A binder for this site on an HDOD domain-containing protein faces a mixed chemical problem. The surface is mostly helical, with aromatic and aliphatic side chains scattered among amides and charges. Covering greasy groups releases water, but any polar group buried alongside them needs a new hydrogen-bonding partner.

Target sequence: MSERQETALSLDNEIFIQCANYIEKILFQYQTIIGADYQGYLNHCKRVAVCCLILAQDDCQQTCDKIAIAAAFHDIGIWTAKTIDYIQPSVQQMRQYLEINQLSDWQNELTLMITEHHKLTATECDEYPLVEHFRKADYADFSLGLLRSNIPFQTFKYLMQQYPNCGFHKSLIFLGFKRFLHKPWSPLPMFKW

Starting antibody Fv: VH: QVQLVQSGAEVKKPGASVKLSCKASGYDFTFYWTNWVRQAPGQGLEWIGRINIRFNRISYAQKFQGRATLTADESTSTAYMELSSLRSEDTAVYFCARQQFDPFGFGLDYWGQGTLVTVSS VL: DIQMTQSPSSLSASVGDRVTITCRASQSDDDRLNWYQQKPGKAPKLLIYAADKLESGVPSRFSGSGSGTDFTLTISSLQPEDFATYYCQQGNSVRPTFGQGTKVEIK

Structure prediction before any mutation:
């Protein structure tokens, strides 16, 4: 039987709520830039962050903050740079946030969390375990729970109830289709091996 | 409603220390930097330092390094500034201020009412 | 630390006048310059951040411009409530510093 009891009961856990709330505080400042996609992206980030905390098995505040920051910024370049080539613009926004908060010592780890989150194969970064946890969490949400690694199905179902999709995956499909019409040789530039 | 309420006026002798408080309400205290700025009578604004409790980060103006100590209490949403080895030129109004977060900038968007510290023998 | 020099240190103007205050930084800092208004006995109030961005609730007669080391605050048509002291601030991520202030007085 999956660990849905542990994760379902722990979804009321204060650290998950704190992480989700912190993401919301960061993204509220970007609400106008993100526009109609705001609620869908916010909920996506919350689901990814909670999944990442579950995979990390670590409830320390610093891990929560790293995950929250990485989650909030990981796709932000879609709207700040208006492109589906958004990974580097997203890294730029995240690095600015770290600089403002005097968190330069987190820059390497969070940069890798963002640059590697769409990698189709496992990352081998023993120095920063959150990089692989974040990648797995993101593709669990991107796949709508089909590729959820060690995340229990009931936990993912609960996350979708608490943080609904709000059209986020439809927006991604539309962007991919739009890119295909203009650059059929590079339809999904955000993914890499 | 965002509000910063500071402690009352202080009268101190040279060589003493003072510890001022700044209670925040209406926002998440840990999300924002709290800055301290002073203004001597008839003079301009002078930045002292700032603290972010979430990340345990503090910075000081070079002039105040070693004399000023910034602390904060998350449970009461209160920032503190202690200034030691007081001199008559430390007579000033001391302000606390919240640093905004905005994609483009981080000005001081909300200020406390100020606390007068008078240093005289 | 970046030194901020405002010019003029004081000026006299009439209601309706266009007022221009300049601020010069000793070195360039990513145009993170802020402008504040302060009335006697009150805390400062943020007017402009990031050199040219108007803070919420600030009248449109205020504008900021400039880049690099030279920045300008402009009041297009001075109002009675605009008689105050104005400060620039370099919003350096480590040690922000203030200009010495510009007092705008009634003529």
């Amino acid at each position: 039987m999956s660990e849905r009891q542990e994760t379902a009961l722990s979804l009321d856990n204060e650290i998950f709520i704190q992480c989700a709330n912190y993401i919301e505080k960061i993204l509220f400042q970007y609400q106008t830039i993100i526009g109609a996609d705001y609620q869908g992206y916010l909920n996506h980030c919350k689901r990814v962050a909670v999944c990442c905390l579950i995979l990390a098995q670590d409830d320390c505040q610093q891990t929560c903050d790293k995950i929250a920051i990485a989650a909030a910024f990981h796709d932000i370049g879609i709207w700040t740079a208006k492109t589906i080539d958004y990974i580097q613009p997203s890294v730029q926004q995240m690095r600015q946030y770290l600089e403002i908060n005097q968190l330069s010592d987190w820059q390497n780890e969070l940069t890798l969390m963002i640059t590697e989150h769409h990698k189709l194969t496992a990352t081998e970064c023993d120095e920063y375990p959150l990089v692989e946890h974040f990648r797995k969490a993101d593709y669990a949400d991107f796949s709508l729970g089909l590729l959820r690694s060690n995340i229990p199905f009931q936990t993912f179902k609960y996350l979708m109830q608490q943080y609904p999709n709000c059209g986020f995956h439809k927006s991604l499909i539309f962007l991919g289709f739009k890119r295909f019409l203009h650059k059929p040789w590079s339809p999904l530039p955000m993914f890499k091996w | 409603q965002v509000q910063l309420v500071q402690s009352g006026a202080e009268v101190k002798k040279p060589g003493a220390s003072v510890k001022l408080s700044c209670k925040a309400s209406g926002y998440d205290f840990t999300f924002y930097w709290t800055n301290w700025v002073r203004q001597a009578p008839g003079q301009g604004l002078e930045w002292i330092g700032r603290i972010n409790i979430r990340f345990n980060r503090i910075s000081y103006a070079q002039k105040f390094q070693g004399r000023a100590t910034l602390t904060a209490d998350e449970s009461t949403s209160t920032a503190y500034m202690e200034l030691s080895s007081l001199r008559s030129e430390d007579t000033a109004v001391y302000f606390c201020a919240r640093q905004q977060f905005d994609p483009f900038g981080f000005g001081l968007d909300y200020w406390g009412q100020g606390t007068l510290v008078t240093v005289s023998s | 630390d970046i030194q901020m020099t405002q010019s003029p240190s004081s000026l006299s103007a009439s209601v309706g006048d266009r007022v221009t205050i300049t601020c010069r930084a000793s070195q360039s800092d990513d145009d993170r310059l802020n402008w504040y208004q302060q009335k006697p006995g009150k805390a400062p109030k943020l007017l402009i951040y990031a050199a040219d961005k108007l803070e919420s609730g600030v009248p449109s007669r205020f504008s900021g411009s400039g880049s690099g080391t030279d920045f300008t605050l402009t009041i297009s048509s001075l109002q009675p409530e605009d008689f105050a002291t104005y400060y620039c601030q370099q919003g350096n991520s480590v040690r922000p510093t203030f200009g010495q202030g510009t007092k705008v007085e009634i003529k």

Every structure and outcome here is a computed prediction, untested by experiment. Binder residues are labelled heavy or light and numbered sequentially along each chain; all others belong to the target. Each step modifies the parent, the best design so far.

## Step 1: heavy 59

Is predicted binding worse or better with heavy Ser59 to Gln?

Result: Far worse. The serine, in CDR-H2, only grazes target Gln102, and the variant has no reliable pose. A longer side chain may not fit here, though that faint contact explains little.

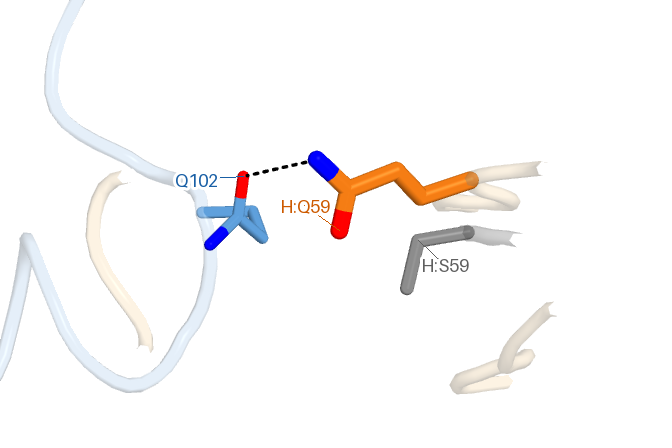
Heavy Ser59 to Gln beside target Gln102, with the old side chain gray, the new one orange and target residues blue. Each close-up shows one of several predicted models, with close polar atoms joined by dashes; only those that persist from model to model count as bonds in the text.

## Step 2: heavy 57 and light 93

Up, down or flat: where does predicted binding go with heavy Arg57 to Ile and light Ser93 to Pro?

Result: Sharply down, with no dependable pose. The arginine hydrogen-bonds to the backbone of target Gln102 and forms a salt bridge with Asp105; isoleucine's side chain can do neither. The serine, in CDR-L3, skims Glu99 and Gln102, and proline could distort its loop. Either replacement may be responsible.

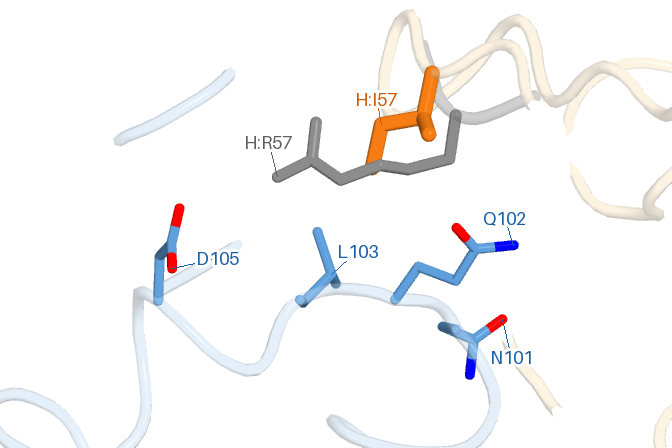
Heavy Arg57 to Ile near target Asn101, Gln102, Leu103 and Asp105.

## Step 3: heavy 55 and 59

How do heavy Phe55 to Leu and heavy Ser59 to Asn affect the computed favourability of binding?

Result: It drops steeply, and the pose becomes uncertain. The phenylalanine lies against target Tyr22, Asp65, Asn101, Leu103 and Trp106, a patch leucine might cover poorly. However, heavy 59 again receives a larger amide, so the ring's loss cannot take all the blame.

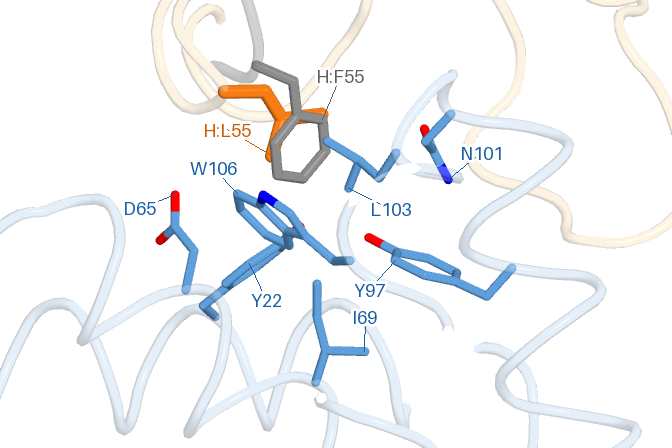
Heavy Phe55 to Leu among target Tyr22, Asp65, Asn101, Leu103 and Trp106.

## Step 4: heavy 28 and 32

What are heavy Asp28 to Thr and heavy Tyr32 to Arg likely to do to binding?

Result: They are predicted to diminish it greatly, leaving no trustworthy pose. These CDR-H1 residues only brush target Lys25 and Gln29, respectively. Removing an acid and adding a base near a lysine may be electrostatically costly.

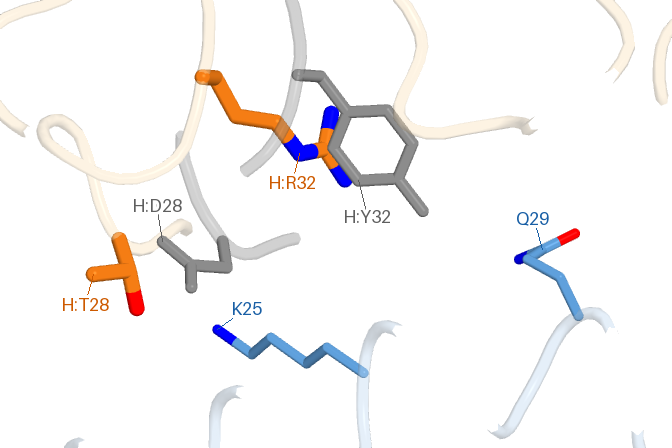
Heavy Asp28 to Thr and heavy Tyr32 to Arg near target Lys25 and Gln29.

## Step 5: heavy 57 and 103

Does predicted binding rise after heavy Arg57 to Lys and heavy Pro103 to Thr?

Result: Yes, it rises. Lysine keeps the contacts with target Gln102 but loses the Asp105 salt bridge. In CDR-H3, proline simply rests against Gln29 and Tyr30. Threonine hydrogen-bonds to Tyr30, packs against Tyr97 and uses its backbone to bond with Gln29 and Gln96. Its hydroxyl and backbone NH, both absent from proline, plausibly help, although neither replacement is tested alone. Both enter the parent.

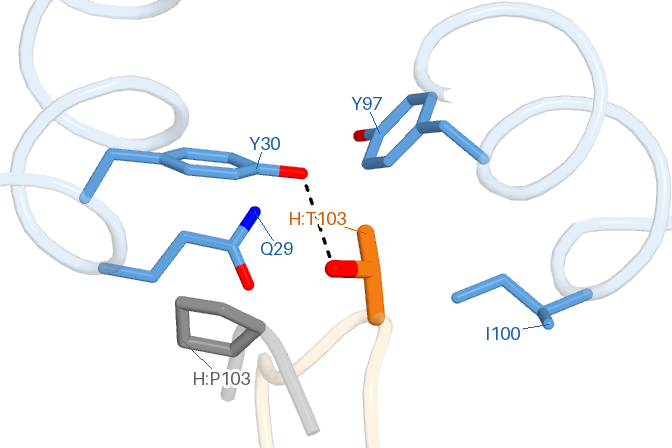
Heavy Pro103 to Thr near target Gln29, Tyr30, Tyr97 and Ile100, with the old binder laid onto the new pose.

## Step 6: heavy 103 and 104

Should heavy Thr103 to Gly with heavy Phe104 to Gly be considered a predicted gain of binding?

Result: No, a loss. Threonine's hydrogen bonds give way to a glancing contact with target Ile100, and the phenylalanine's packing against Tyr30 disappears. Heavy Tyr32 also lets go of Lys25. Adjacent glycines may loosen the loop as well as strip its surface.

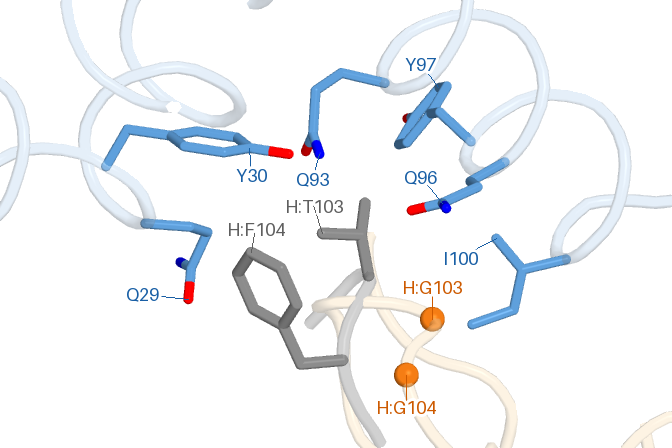
Heavy Thr103 to Gly and heavy Phe104 to Gly near target Gln29, Tyr30, Gln96 and Tyr97.

## Step 7: heavy 104

Is modelled binding worse or better with heavy Phe104 to Gly alone?

Result: Worse. Glycine cannot replace the ring against target Tyr30, and heavy Lys57 loses its bond to the Gln102 backbone. This replacement is costly by itself, suggesting that the ring supports the wider pose.

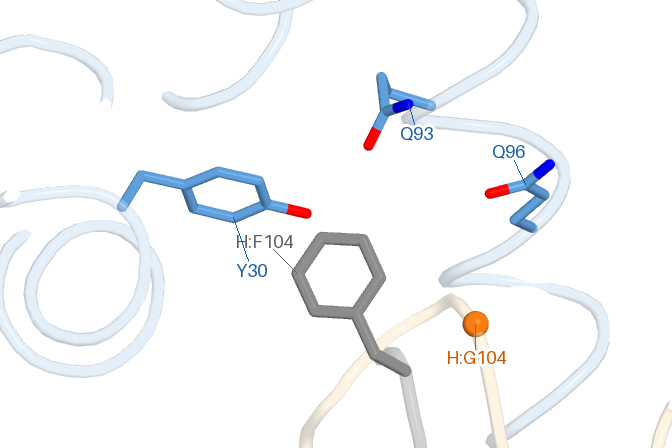
Heavy Phe104 to Gly near target Tyr30, Gln93 and Gln96.

## Step 8: light 32 and 93

Do light Arg32 to Phe and light Ser93 to Ala move predicted binding up, down or not at all?

Result: Down. The arginine, in CDR-L1, grazes target Gln96 and Ile100, while phenylalanine grazes only Gln96. Neither serine nor alanine holds a steady contact. These small differences leave the decline unexplained.

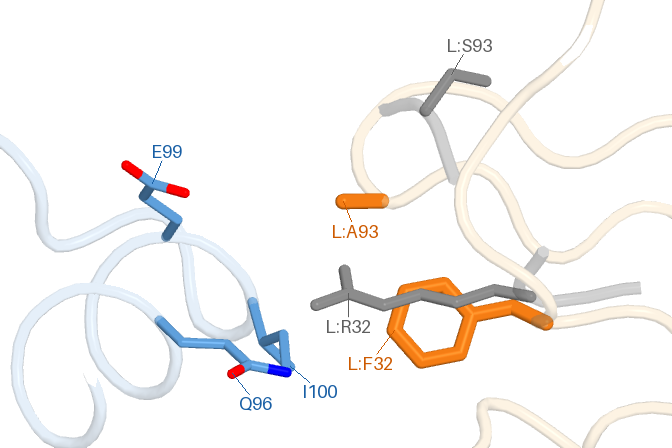
Light Arg32 to Phe and light Ser93 to Ala near target Gln96, Glu99 and Ile100.

## Step 9: heavy 55 and 101

What happens to the computed favourability of binding with heavy Phe55 to Ala and heavy Phe101 to Tyr?

Result: It falls greatly, and no convincing pose emerges. Alanine removes the ring covering target Leu103 and Trp106. Heavy Phe101 nestles against Tyr22, Lys25, Ile26 and Tyr97, where an added hydroxyl might be crowded or lack a partner. Either could do the damage.

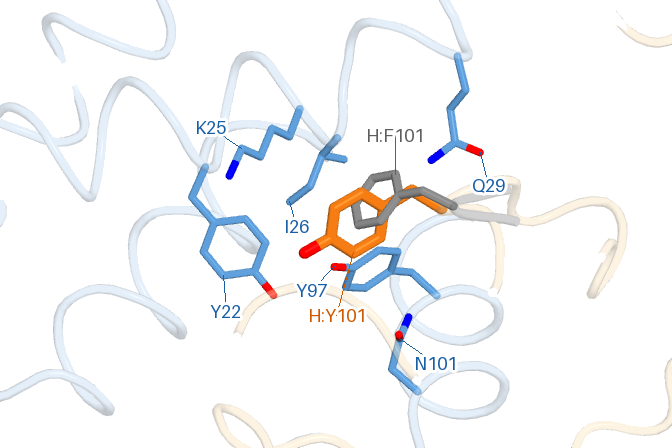
Heavy Phe101 to Tyr among target Tyr22, Lys25, Ile26 and Tyr97.

## Step 10: heavy 103

What is heavy Thr103 to Val expected to do to binding?

Result: It is expected to diminish it. Valine has nearly threonine's shape and packs against target Tyr30 and Tyr97, but the hydrogen bonds to Gln29, Tyr30 and Gln96 vanish. Heavy Arg54 also leaves Tyr22. Swapping only a hydroxyl for a methyl suggests that polarity matters here.

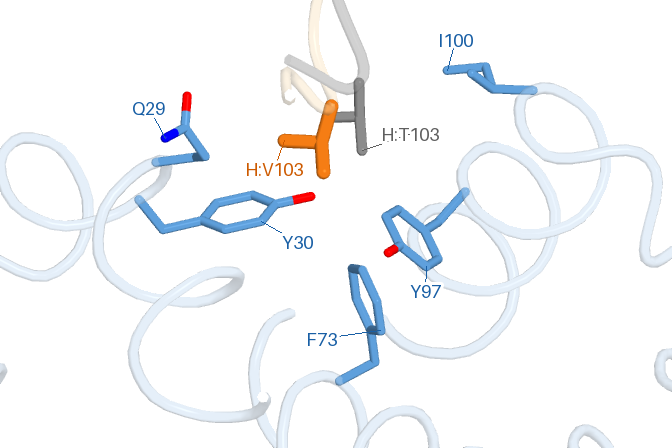
Heavy Thr103 to Val near target Gln29, Tyr30, Tyr97 and Ile100.

## Step 11: heavy 32 and light 32

Does computed binding rise after heavy Tyr32 to Glu and light Arg32 to Leu?

Result: No, it plunges, with no credible pose. In this parent, the tyrosine both packs against and hydrogen-bonds to target Lys25. Glutamate offers an opposite charge but no ring, while leucine removes a charge from the fringe near Gln96. Their effects cannot be separated.

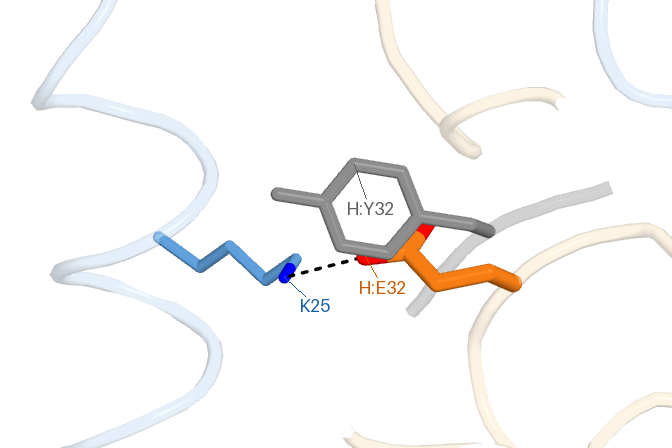
Heavy Tyr32 to Glu beside target Lys25.

## Step 12: light 32

Does light Arg32 to Ser count as a predicted gain of binding?

Result: No, a loss. Faint contacts with target Gln96 and Ile100 disappear, as does heavy Lys57's bond to the Gln102 backbone. Arginine's reach or charge may help position the antibody, which would also fit the declines in variants carrying phenylalanine or leucine here.

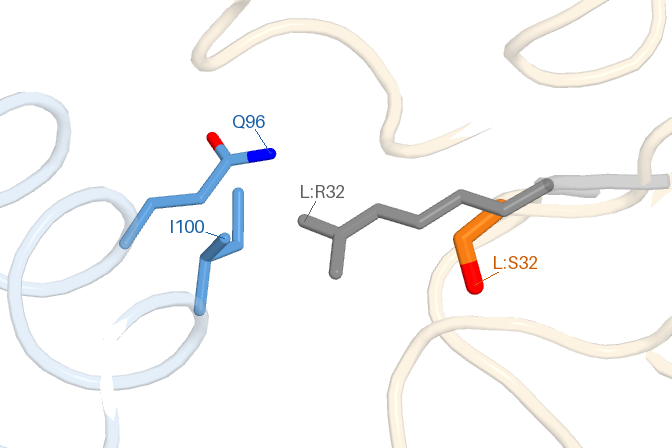
Light Arg32 to Ser near target Gln96 and Ile100.

## Step 13: heavy 33

Is predicted binding worse or better with heavy Trp33 to Tyr?

Result: Much worse. Tryptophan, in CDR-H1, hydrogen-bonds to target Asn101 and packs against it and Gln102. Tyrosine bonds to the Asn101 backbone but loses the packing. CDR-H3 picks up contacts with Gln29 and Gln96, while heavy Arg54, Phe55 and Phe101 each lose some. The broad indole probably helps seat the interface.

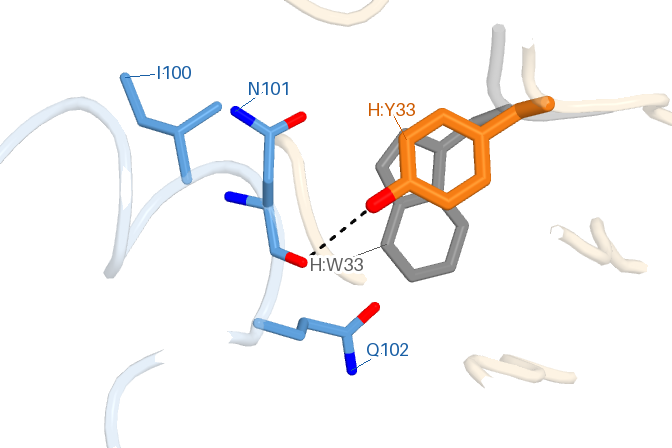
Heavy Trp33 to Tyr near target Ile100, Asn101 and Gln102.

## Step 14: light 96

Up, down or flat: how does modelled binding respond to light Pro96 to Thr?

Result: Up. Neither residue at this CDR-L3 position steadily touches the target. Yet heavy Thr103 gains packing against target Gln96 and a further hydrogen bond to Gln29, and heavy Phe104 now rests on Gln93. The effect seems indirect, perhaps through a resettling of CDR-H3. This replacement joins the parent.

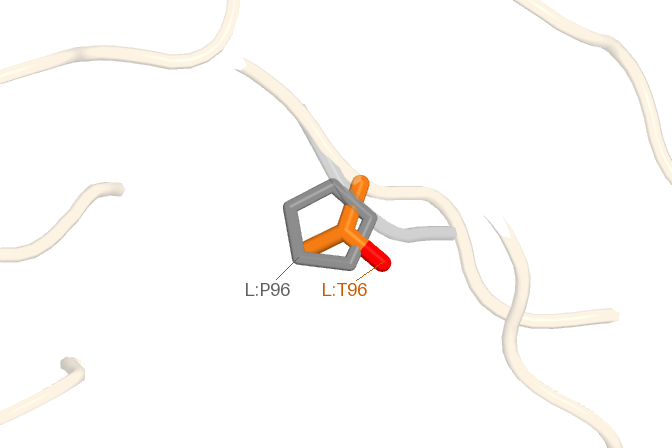
Light Pro96 to Thr, with no target residue close enough to draw.

## Step 15: light 30 and 93

How is the predicted favourability of binding affected by light Asp30 to Ser and light Ser93 to Asp?

Result: It is essentially unaffected, so the parent stays. Serine at light 30 removes a negative charge near target Glu99, but aspartate at light 93 introduces another. It keeps the backbone bond to Gln102 while losing serine's bond to the Glu99 backbone and its packing against Ile100. Benefit and cost may cancel.

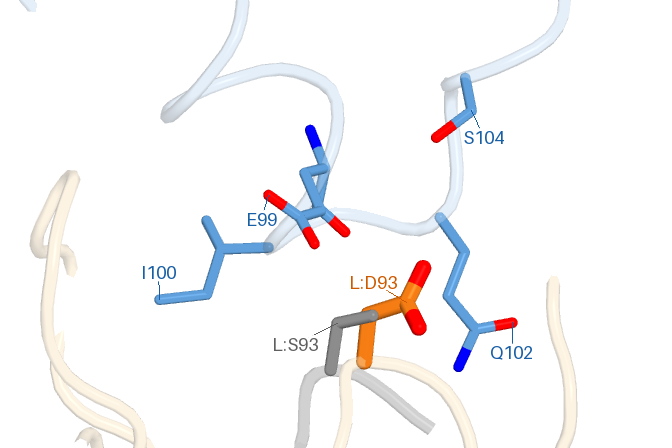
Light Ser93 to Asp near target Glu99, Ile100 and Gln102.

## Step 16: heavy 54 and 104

What are heavy Arg54 to Trp and heavy Phe104 to Thr likely to do to binding?

Result: They are predicted to weaken it greatly. Tryptophan still meets target Tyr22 but forfeits the Asp65 salt bridge. Threonine only brushes Gln96 and Ile100, whereas phenylalanine packs against Gln93 and Gln96. Heavy Asp28 gains a salt bridge with Lys25, but heavy Tyr32 releases that lysine and heavy Phe55 leaves Asp65. Both replacements plausibly contribute.

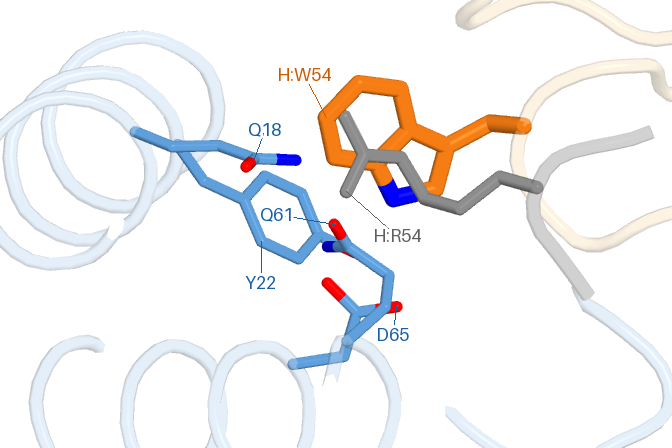
Heavy Arg54 to Trp near target Gln18, Tyr22, Gln61 and Asp65.

## What the target wants

The best design comes from step 14 and carries heavy Arg57 to Lys, heavy Pro103 to Thr and light Pro96 to Thr. It is predicted to bind far better than the start, with a confidently modelled interface.

Final sequence: VH: QVQLVQSGAEVKKPGASVKLSCKASGYDFTFYWTNWVRQAPGQGLEWIGRINIRFNKISYAQKFQGRATLTADESTSTAYMELSSLRSEDTAVYFCARQQFDTFGFGLDYWGQGTLVTVSS VL: DIQMTQSPSSLSASVGDRVTITCRASQSDDDRLNWYQQKPGKAPKLLIYAADKLESGVPSRFSGSGSGTDFTLTISSLQPEDFATYYCQQGNSVRTTFGQGTKVEIK

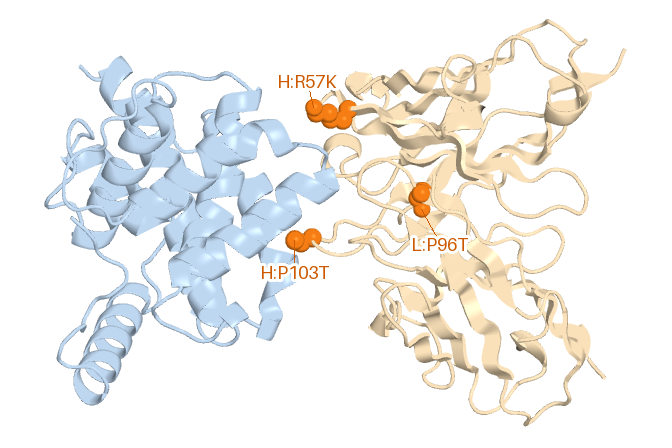
The final complex, with the target pale blue, the binder pale orange and side chains that differ from the start as orange spheres.

The predictions favor aromatic packing interspersed with well-placed polar groups. The clearest preferences are tryptophan at heavy 33 against target Asn101 and Gln102, threonine at heavy 103 bonding to Gln29, Tyr30 and Gln96, and phenylalanine at heavy 104. They also favor small serine at heavy 59, arginine at light 32, which finally pairs with Glu99, and threonine over proline at light 96.

Paired replacements give less certain support for keeping heavy Phe55 against target Leu103 and Trp106, heavy Phe101 against Ile26 and Tyr97, heavy Tyr32 on Lys25, heavy Arg54 at Asp65, and a long hydrogen-bond donor at heavy 57. The predictions discourage shrinking the contacting rings, putting glycine at heavy 104 or making heavy 103 nonpolar, and they show no benefit in moving an acid from one spot beside Glu99 to another.